The starting design is a nanobody of 124 residues, modelled against 7,8-dihydroneopterin aldolase from Chloroflexota, an enzyme of folate biosynthesis.

Target sequence: MSDKIVITGLQFHMPIGVSAAEREVGQRLRVDMEVSLDLSRAGASDVLEDTVSYAELVDTVLAVAAEMQPRLVEHLAERLAEAILARFPVEQVWLRLLKTPPPLPAAIEAAGVEIVRNA

Starting nanobody: QVQLVESGGGLVQAGGSLKVSCAASGRTSSITMMAWFRQAPGKEREFVSGILGDWLTFYADSVKGRFTISRDNTKNTVSLQMDSLKPEDTAVYYCAARTKRRSSFSRPSNYDYWGQGTQVTVSS

The two are predicted to dock like this:
Amino acid sequence: MSDKIVITGLQFHMPIGVSAAEREVGQRLRVDMEVSLDLSRAGASDVLEDTVSYAELVDTVLAVAAEMQPRLVEHLAERLAEAILARFPVEQVWLRLLKTPPPLPAAIEAAGVEIVRNA
Amino acid sequence: QVQLVESGGGLVQAGGSLKVSCAASGRTSSITMMAWFRQAPGKEREFVSGILGDWLTFYADSVKGRFTISRDNTKNTVSLQMDSLKPEDTAVYYCAARTKRRSSFSRPSNYDYWGQGTQVTVSS
Repeated sequence: MSDKIVITGLQFHMPIGVSAAEREVGQRLRVDMEVSLDLSRAGASDVLEDTVSYAELVDTVLAVAAEMQPRLVEHLAERLAEAILARFPVEQVWLRLLKTPPPLPAAIEAAGVEIVRNA
Repeated sequence: QVQLVESGGGLVQAGGSLKVSCAASGRTSSITMMAWFRQAPGKEREFVSGILGDWLTFYADSVKGRFTISRDNTKNTVSLQMDSLKPEDTAVYYCAARTKRRSSFSRPSNYDYWGQGTQVTVSS
């Protein structure tokens, strides 16, 4: 059973959407993320270098958001997972990426994607 | 087996600009991140800037807004454009690459390959 570092409810605003008008306005997004790695070494040693900092995970998500103007949440989710897996010694990334609210005529609290990617 | 060679260092007046470049050769497809570090006399090597893949960039606070890291289409050369240079930027600049994933990118020990360095001197 894999241990996880958990981030819940990371919110930010960024250019995203199929149309140029949507990207100009931007969308509020929420990321929930779990990254899997063995935490027992850090648990025993109390040494930061033996784990992955959730602050650095957050910084990476925000760096990706600052560098991109994607059309699709699927593409953004893929890039987020790619960046996390490339930077950190983690086995798996689960993430849920939601527009909150989505730009629809219906009253929906959130809509988006959930993906799992392995190292 | 990755070899890194820096170029482009030199002497420049304060307020000026300089570009340093790093050419990578060997098994470059295994590189996940490339970075620039610098070391002034009597100081420890410190992180300056890094690029994950060919697009996601990071900067030390002391250089943010003045320095720009980039990687070319071939992903074999990484450049650091340094604008608004200050005497405090005087150092040997080292190119570094890692093939293993590590939590921190600002620690020199997390990089597997290093160039020999190029001197940047900013006169007041």

Residues are numbered sequentially along each chain, with no antibody numbering scheme. All structures and binding effects here are computed estimates that only experiments could confirm.

The nanobody sits mainly on two of its loops. CDR2 lies against a helical surface: binder L52 rests on target A83, A86 and R87, while binder W55, L56 and F58 cover a patch that includes target A63 and V64. In CDR3, binder R101 and R102 hydrogen-bond to the target backbone around R87, and binder S103 and R107 reach target E56 and E49, respectively. Each trial is compared with its parent, the best design up to that point.

## Trial 1: S103N

What's the likely effect of S103N in CDR3? Likely no real change in binding. Serine packs against target V52 and hydrogen-bonds to target E56. Asparagine keeps the V52 contact and loses the E56 bond, but its backbone now bonds to target R87. The exchange appears roughly even, and the parent stays.

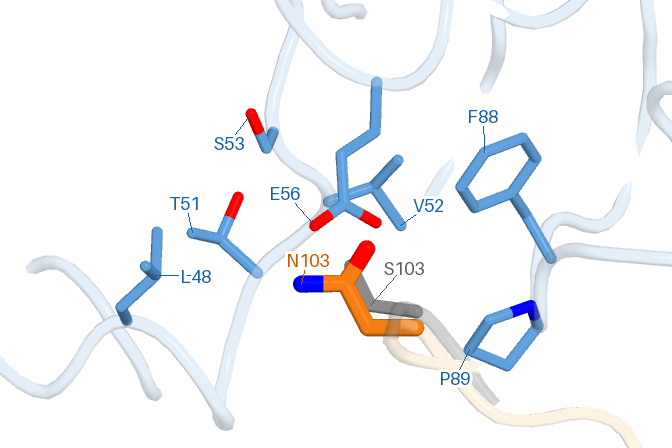
Binder S103N near target V52, S53 and E56, with the old side chain gray, the new one orange and target residues blue. In every panel, a dashed line is a polar contact in that particular model; the text follows the consensus of the predictions, so the two can differ.

## Trial 2: G53L

Does G53L in CDR2 strengthen the binder's hold on the target? Yes, predicted binding improves. Glycine has no side chain and makes no lasting contact, whereas leucine lies against target E82 and A86. It probably covers helix surface that was left bare. Binder S103 also gains a hydrogen bond to the backbone of target T51. G53L is carried forward.

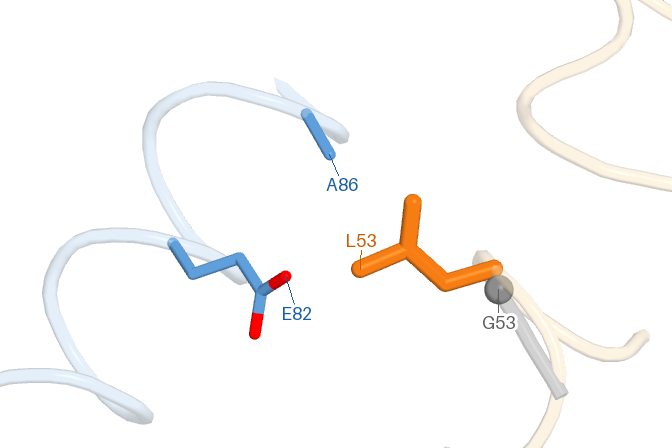
Binder G53L beside target E82 and A86.

## Trial 3: T32P

Is binding stronger or weaker with T32P in CDR1? Stronger, by prediction. Both threonine and proline only graze target A86, so direct contact does not explain the gain. Proline restricts the backbone and may help position neighbouring loops. In CDR3, binder R101 and S103 gain contacts with target R87 and S103 trades target T51 for E56, while binder R98 loses its bond to R87. T32P joins the parent.

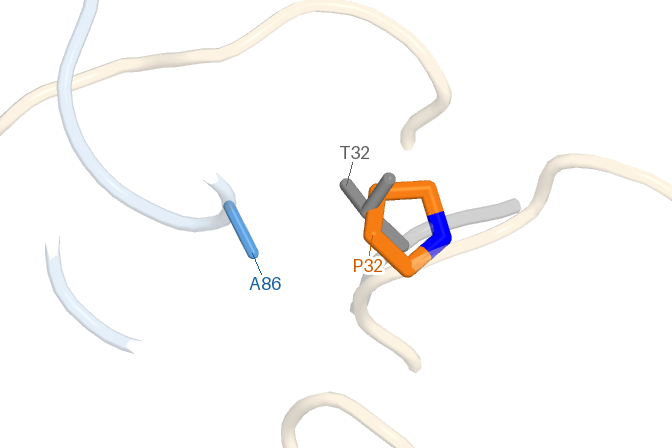
Binder T32P beside target A86.

## Trial 4: S104T

What is S104T in CDR3 likely to do? Probably little to binding. Serine brushes target E56 and R87, and threonine brushes only E56, so its extra methyl group seems to find little to pack against. Binder W55 picks up target A83, with no clear benefit. The parent is unchanged.

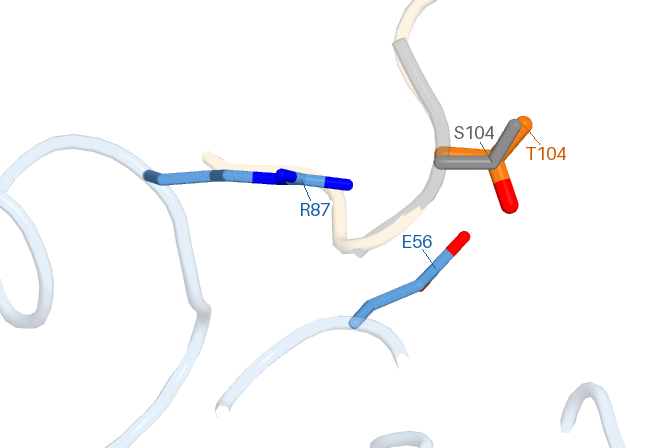
Binder S104T near target E56 and R87.

## Trial 5: P32F and R101Y

Do P32F in CDR1 and R101Y in CDR3 tighten the hold? No, binding is predicted to weaken. Phenylalanine, like proline, hardly reaches target A86. Tyrosine still packs on target R87, F88 and P89, but lacks arginine's hydrogen bonds to the backbone of target L85, F88 and V90. Binder L52, R102 and S103 lose contacts too. The missing bonds are a plausible cause, though either substitution could be responsible. Neither is kept.

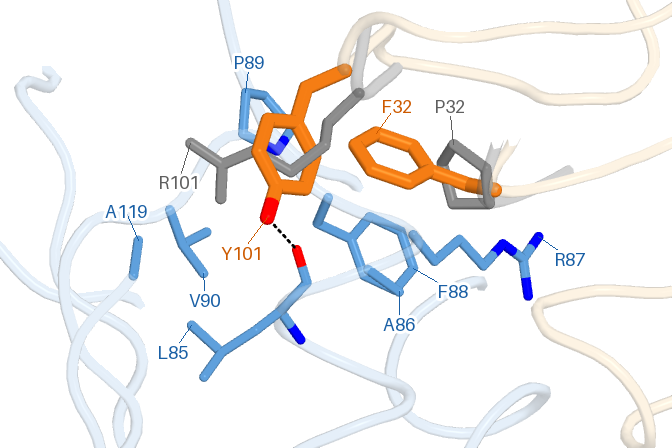
Binder P32F and R101Y around target L85, A86, R87, F88, P89 and V90.

## Trial 6: R101M and S103D

Stronger or weaker with R101M and S103D, both in CDR3? Weaker, in the model. Methionine preserves arginine's packing on target A86 through P89, but its side chain cannot donate hydrogen bonds to the target backbone. Aspartate swaps serine's bond with target E56 for one to the backbone of target S53, and sits against E56, where like charges may repel. The two effects cannot be separated, and the parent stays.

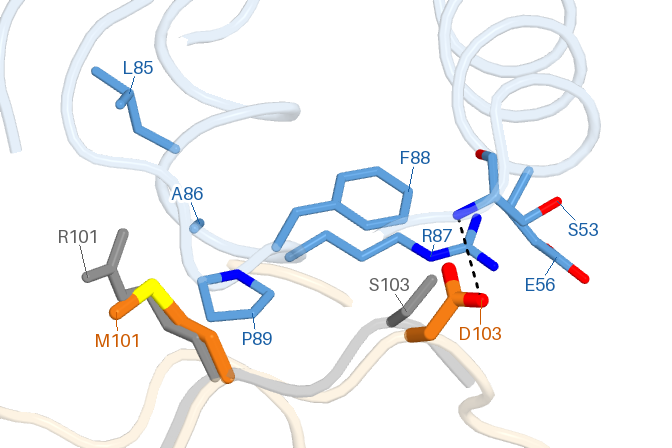
Binder R101M and S103D with target S53, E56 and L85 through P89.

## Trial 7: L53R

What's the likely effect of L53R in CDR2? Likely a large loss in binding. Leucine packs on target E82 and A86, while arginine only skims them and forms no salt bridge with the glutamate. Binder S103 also leaves target F88, although binder R98 regains its bond to target R87. Close nonpolar packing seems to matter more here than an opposite charge. Leucine stays.

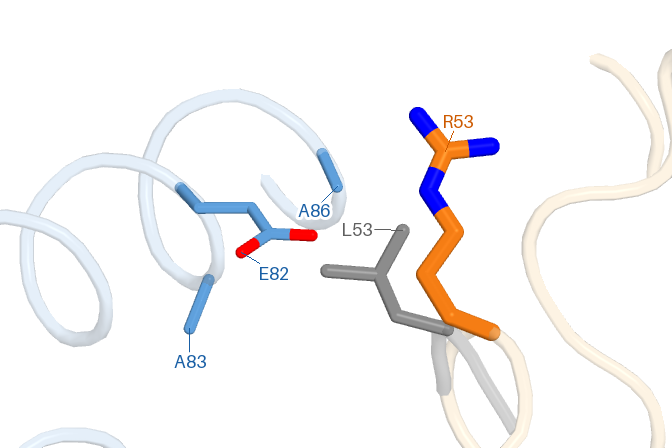
Binder L53R beside target E82, A83 and A86.

## Trial 8: L56Q

Does L56Q in CDR2 strengthen the hold? No, predicted binding is far weaker. Leucine covers target A63 and V64, small nonpolar residues on a helix. With glutamine, the complex cannot be modelled reliably, so its contacts are unknown. A polar amide would plausibly be a poor match for this patch. The substitution is dropped.

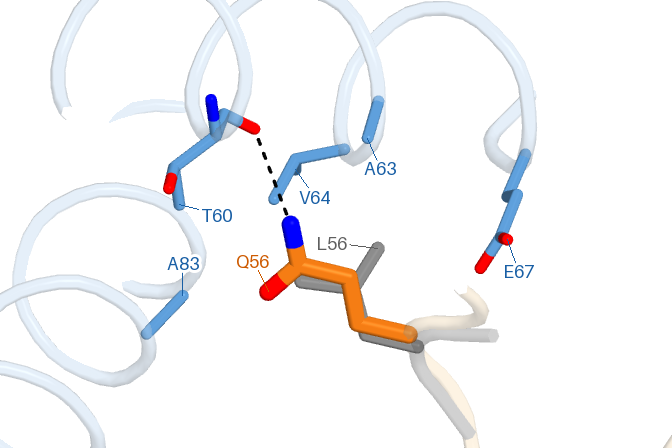
Binder L56Q near target A63, V64 and E67.

## Trial 9: L52F

Is the L52F variant, altered in CDR2, a stronger or weaker binder? Much weaker, by prediction. Phenylalanine touches the same target residues as leucine, A83, A86 and R87, and binder W55 even gains target E67. These contacts do not account for the drop, though a rigid ring may fit poorly where leucine sits comfortably. The parent stands.

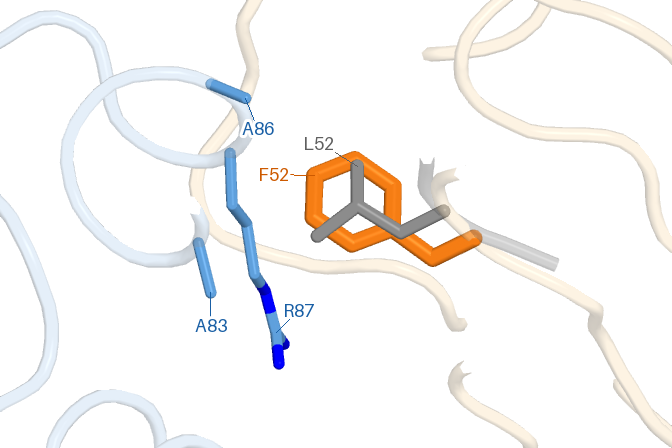
Binder L52F against target A83, A86 and R87.

## Trial 10: L56W

What is L56W in CDR2 likely to do? It is expected to weaken binding greatly. Tryptophan extends beyond leucine's contacts with target A63 and V64 to reach T60, E67 and A83, and binder W55 gains target E82 and A83. However, binder L52 loses target A83 and R87, and binder S103 loses target E56. The large ring may crowd its neighbours out of place. Leucine is retained.

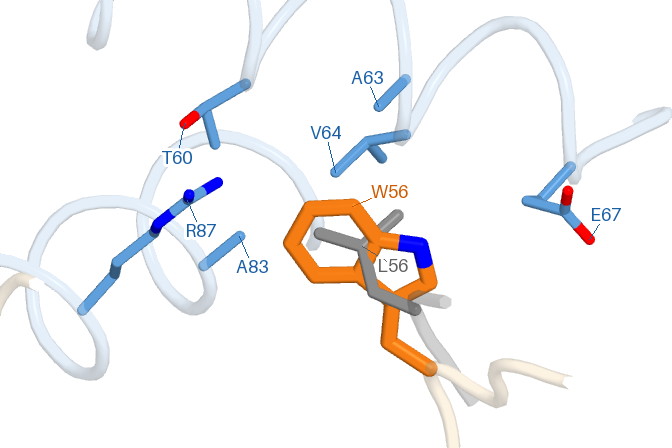
Binder L56W among target T60, A63, V64, E67 and A83.

## Trial 11: S103N and F105Y

Do S103N and F105Y in CDR3 strengthen the hold? Yes, modelled binding is stronger. Asparagine gives up serine's contacts with target E56 and F88, hydrogen-bonds to the backbone of target T51 and S53, and packs on target V52 and S53. Its amide suits such exposed loop backbone. Tyrosine rests on target R87 as phenylalanine does, and binder W55 gains target A83.

S103N alone changes little in trial 1, but that is a different parent, so neither substitution can take the credit. Both are carried forward.

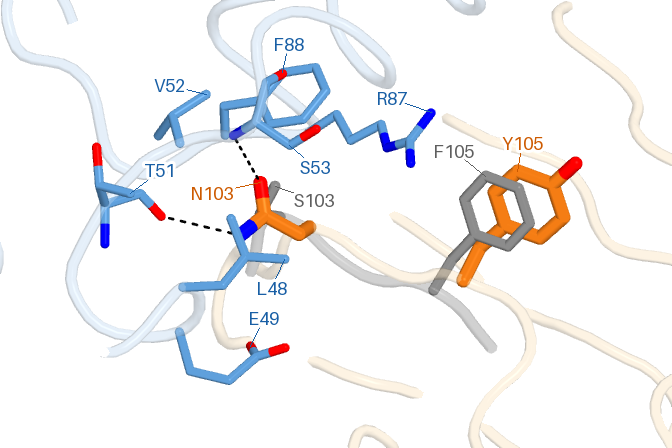
Binder S103N and F105Y near target T51, V52, S53 and R87.

## Trial 12: W55F

Stronger or weaker with W55F in CDR2? Weaker, according to the prediction. Tryptophan spans target V64, R79 and A83, while the smaller phenylalanine misses A83. A new salt bridge between binder D54 and target R79 does not make up the difference. The broader ring probably bridges the helices better, and it stays.

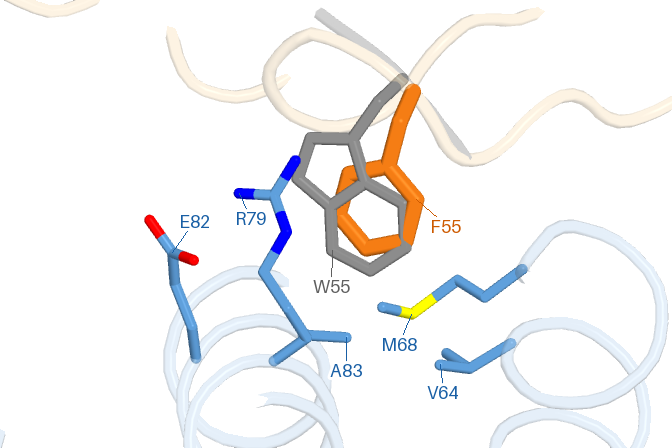
Binder W55F near target V64, R79 and A83.

## Trial 13: L53I

What's the likely effect of L53I in CDR2? Binding likely stays about the same. Isoleucine packs on target E82 and A86 just as leucine does. With size and nonpolar character preserved, the position of the branch seems unimportant. The parent keeps leucine.

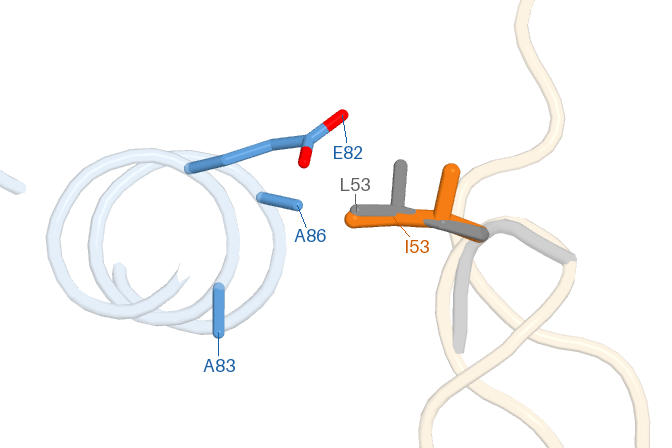
Binder L53I beside target E82, A83 and A86.

## Trial 14: L53G

Does L53G in CDR2 improve the hold? No, computed binding falls sharply. Returning to glycine removes the packing on target E82 and A86 and puts nothing in its place. This mirrors trial 2 and supports the inference that a medium-sized nonpolar side chain is useful here. Leucine remains.

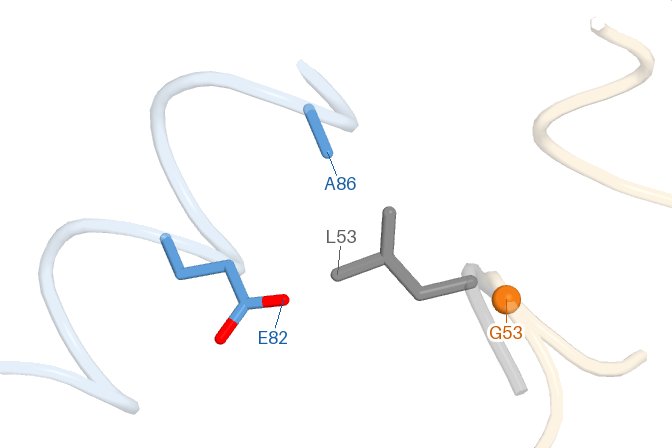
Binder L53G beside target E82 and A86.

## Trial 15: R102P

Is binding stronger or weaker with R102P in CDR3? It is predicted to be stronger. Arginine forms a backbone-to-backbone hydrogen bond with target R87, whereas proline packs on target E49, V52 and P89. Its compact ring may both fill this spot and reshape the loop. Binder K100 takes over the bond to the backbone of target L85 from binder R101, which also loses its packing on target A86 and R87. Farther away, binder P32 settles on target A86, and the backbone of binder T57 bonds to target E67. R102P is kept.

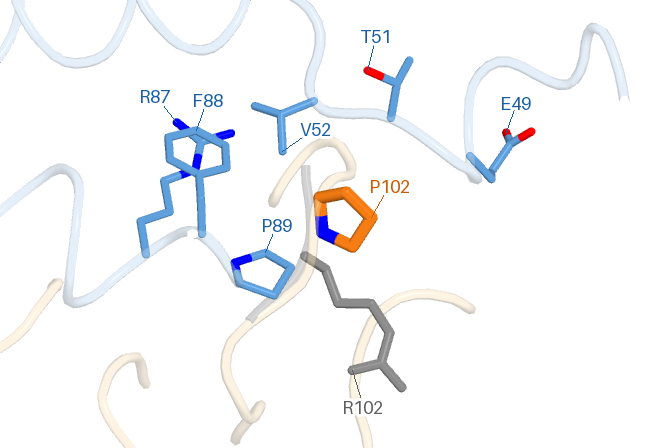
Binder R102P near target E49, V52, R87 and P89.

## Trial 16: L52E

What is L52E in CDR2 likely to do? Likely weaken binding a great deal. Leucine packs on target A83, A86 and R87, but glutamate yields no trustworthy model of the complex, so its contacts are uncertain. Placing a charge against the alanines probably costs more than pairing with R87 could repay. The parent stays.

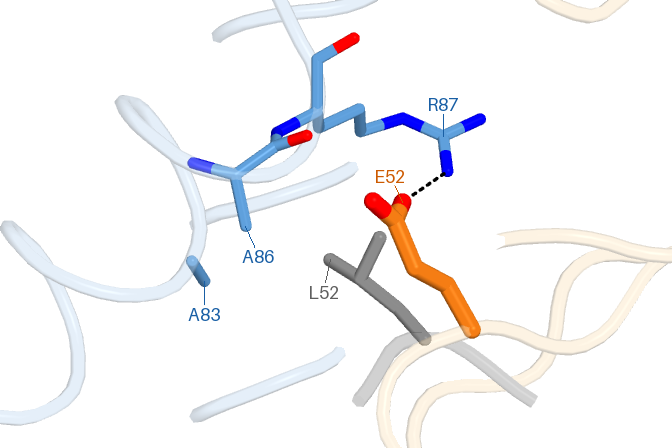
Binder L52E near target A83, A86 and R87.

## The resulting design

The best design overall comes from trial 15 and carries T32P, G53L, R102P, S103N and F105Y. It is predicted to bind far better than the start, and its interface is modelled with confidence.

Final nanobody: QVQLVESGGGLVQAGGSLKVSCAASGRTSSIPMMAWFRQAPGKEREFVSGILLDWLTFYADSVKGRFTISRDNTKNTVSLQMDSLKPEDTAVYYCAARTKRPNSYSRPSNYDYWGQGTQVTVSS

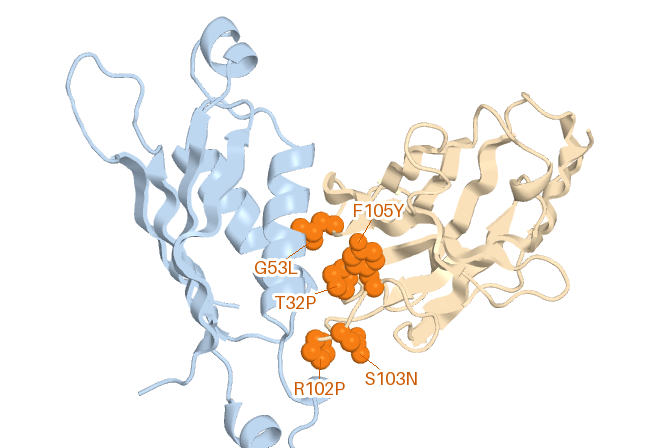
The whole final complex, with the target pale blue, the binder pale orange and side chains that differ from the start as orange spheres.

## What this target wants

The predictions favor well-fitted nonpolar side chains in CDR2, against the target helices. Binder position 52 prefers leucine on target A83, A86 and R87. Position 53 takes leucine or isoleucine on target E82 and A86. Position 55 prefers tryptophan across target V64, R79 and A83, and position 56 prefers leucine on target A63 and V64. Beside them, binder T57 hydrogen-bonds to target E67, and proline is favored over threonine at binder position 32.

In CDR3, the favored designs offer hydrogen bonds to the target backbone around L85 and R87, supplied in the final model by binder K100 and R101. Proline suits position 102, against target V52 and P89. Binder N103 and Y105 are supported only as a pair, and while Y105 still rests on target R87, N103 has no clear contact in the final model.

The predictions argue against charges at binder positions 52 and 53, glycine at 53, glutamine at 56, bulky rings at 52 and 56, and a smaller ring at 55. Replacing binder R101 also looks risky, though it is never tested alone. Across these trials, a good fit appears to count for more than added bulk or a nearby opposite charge.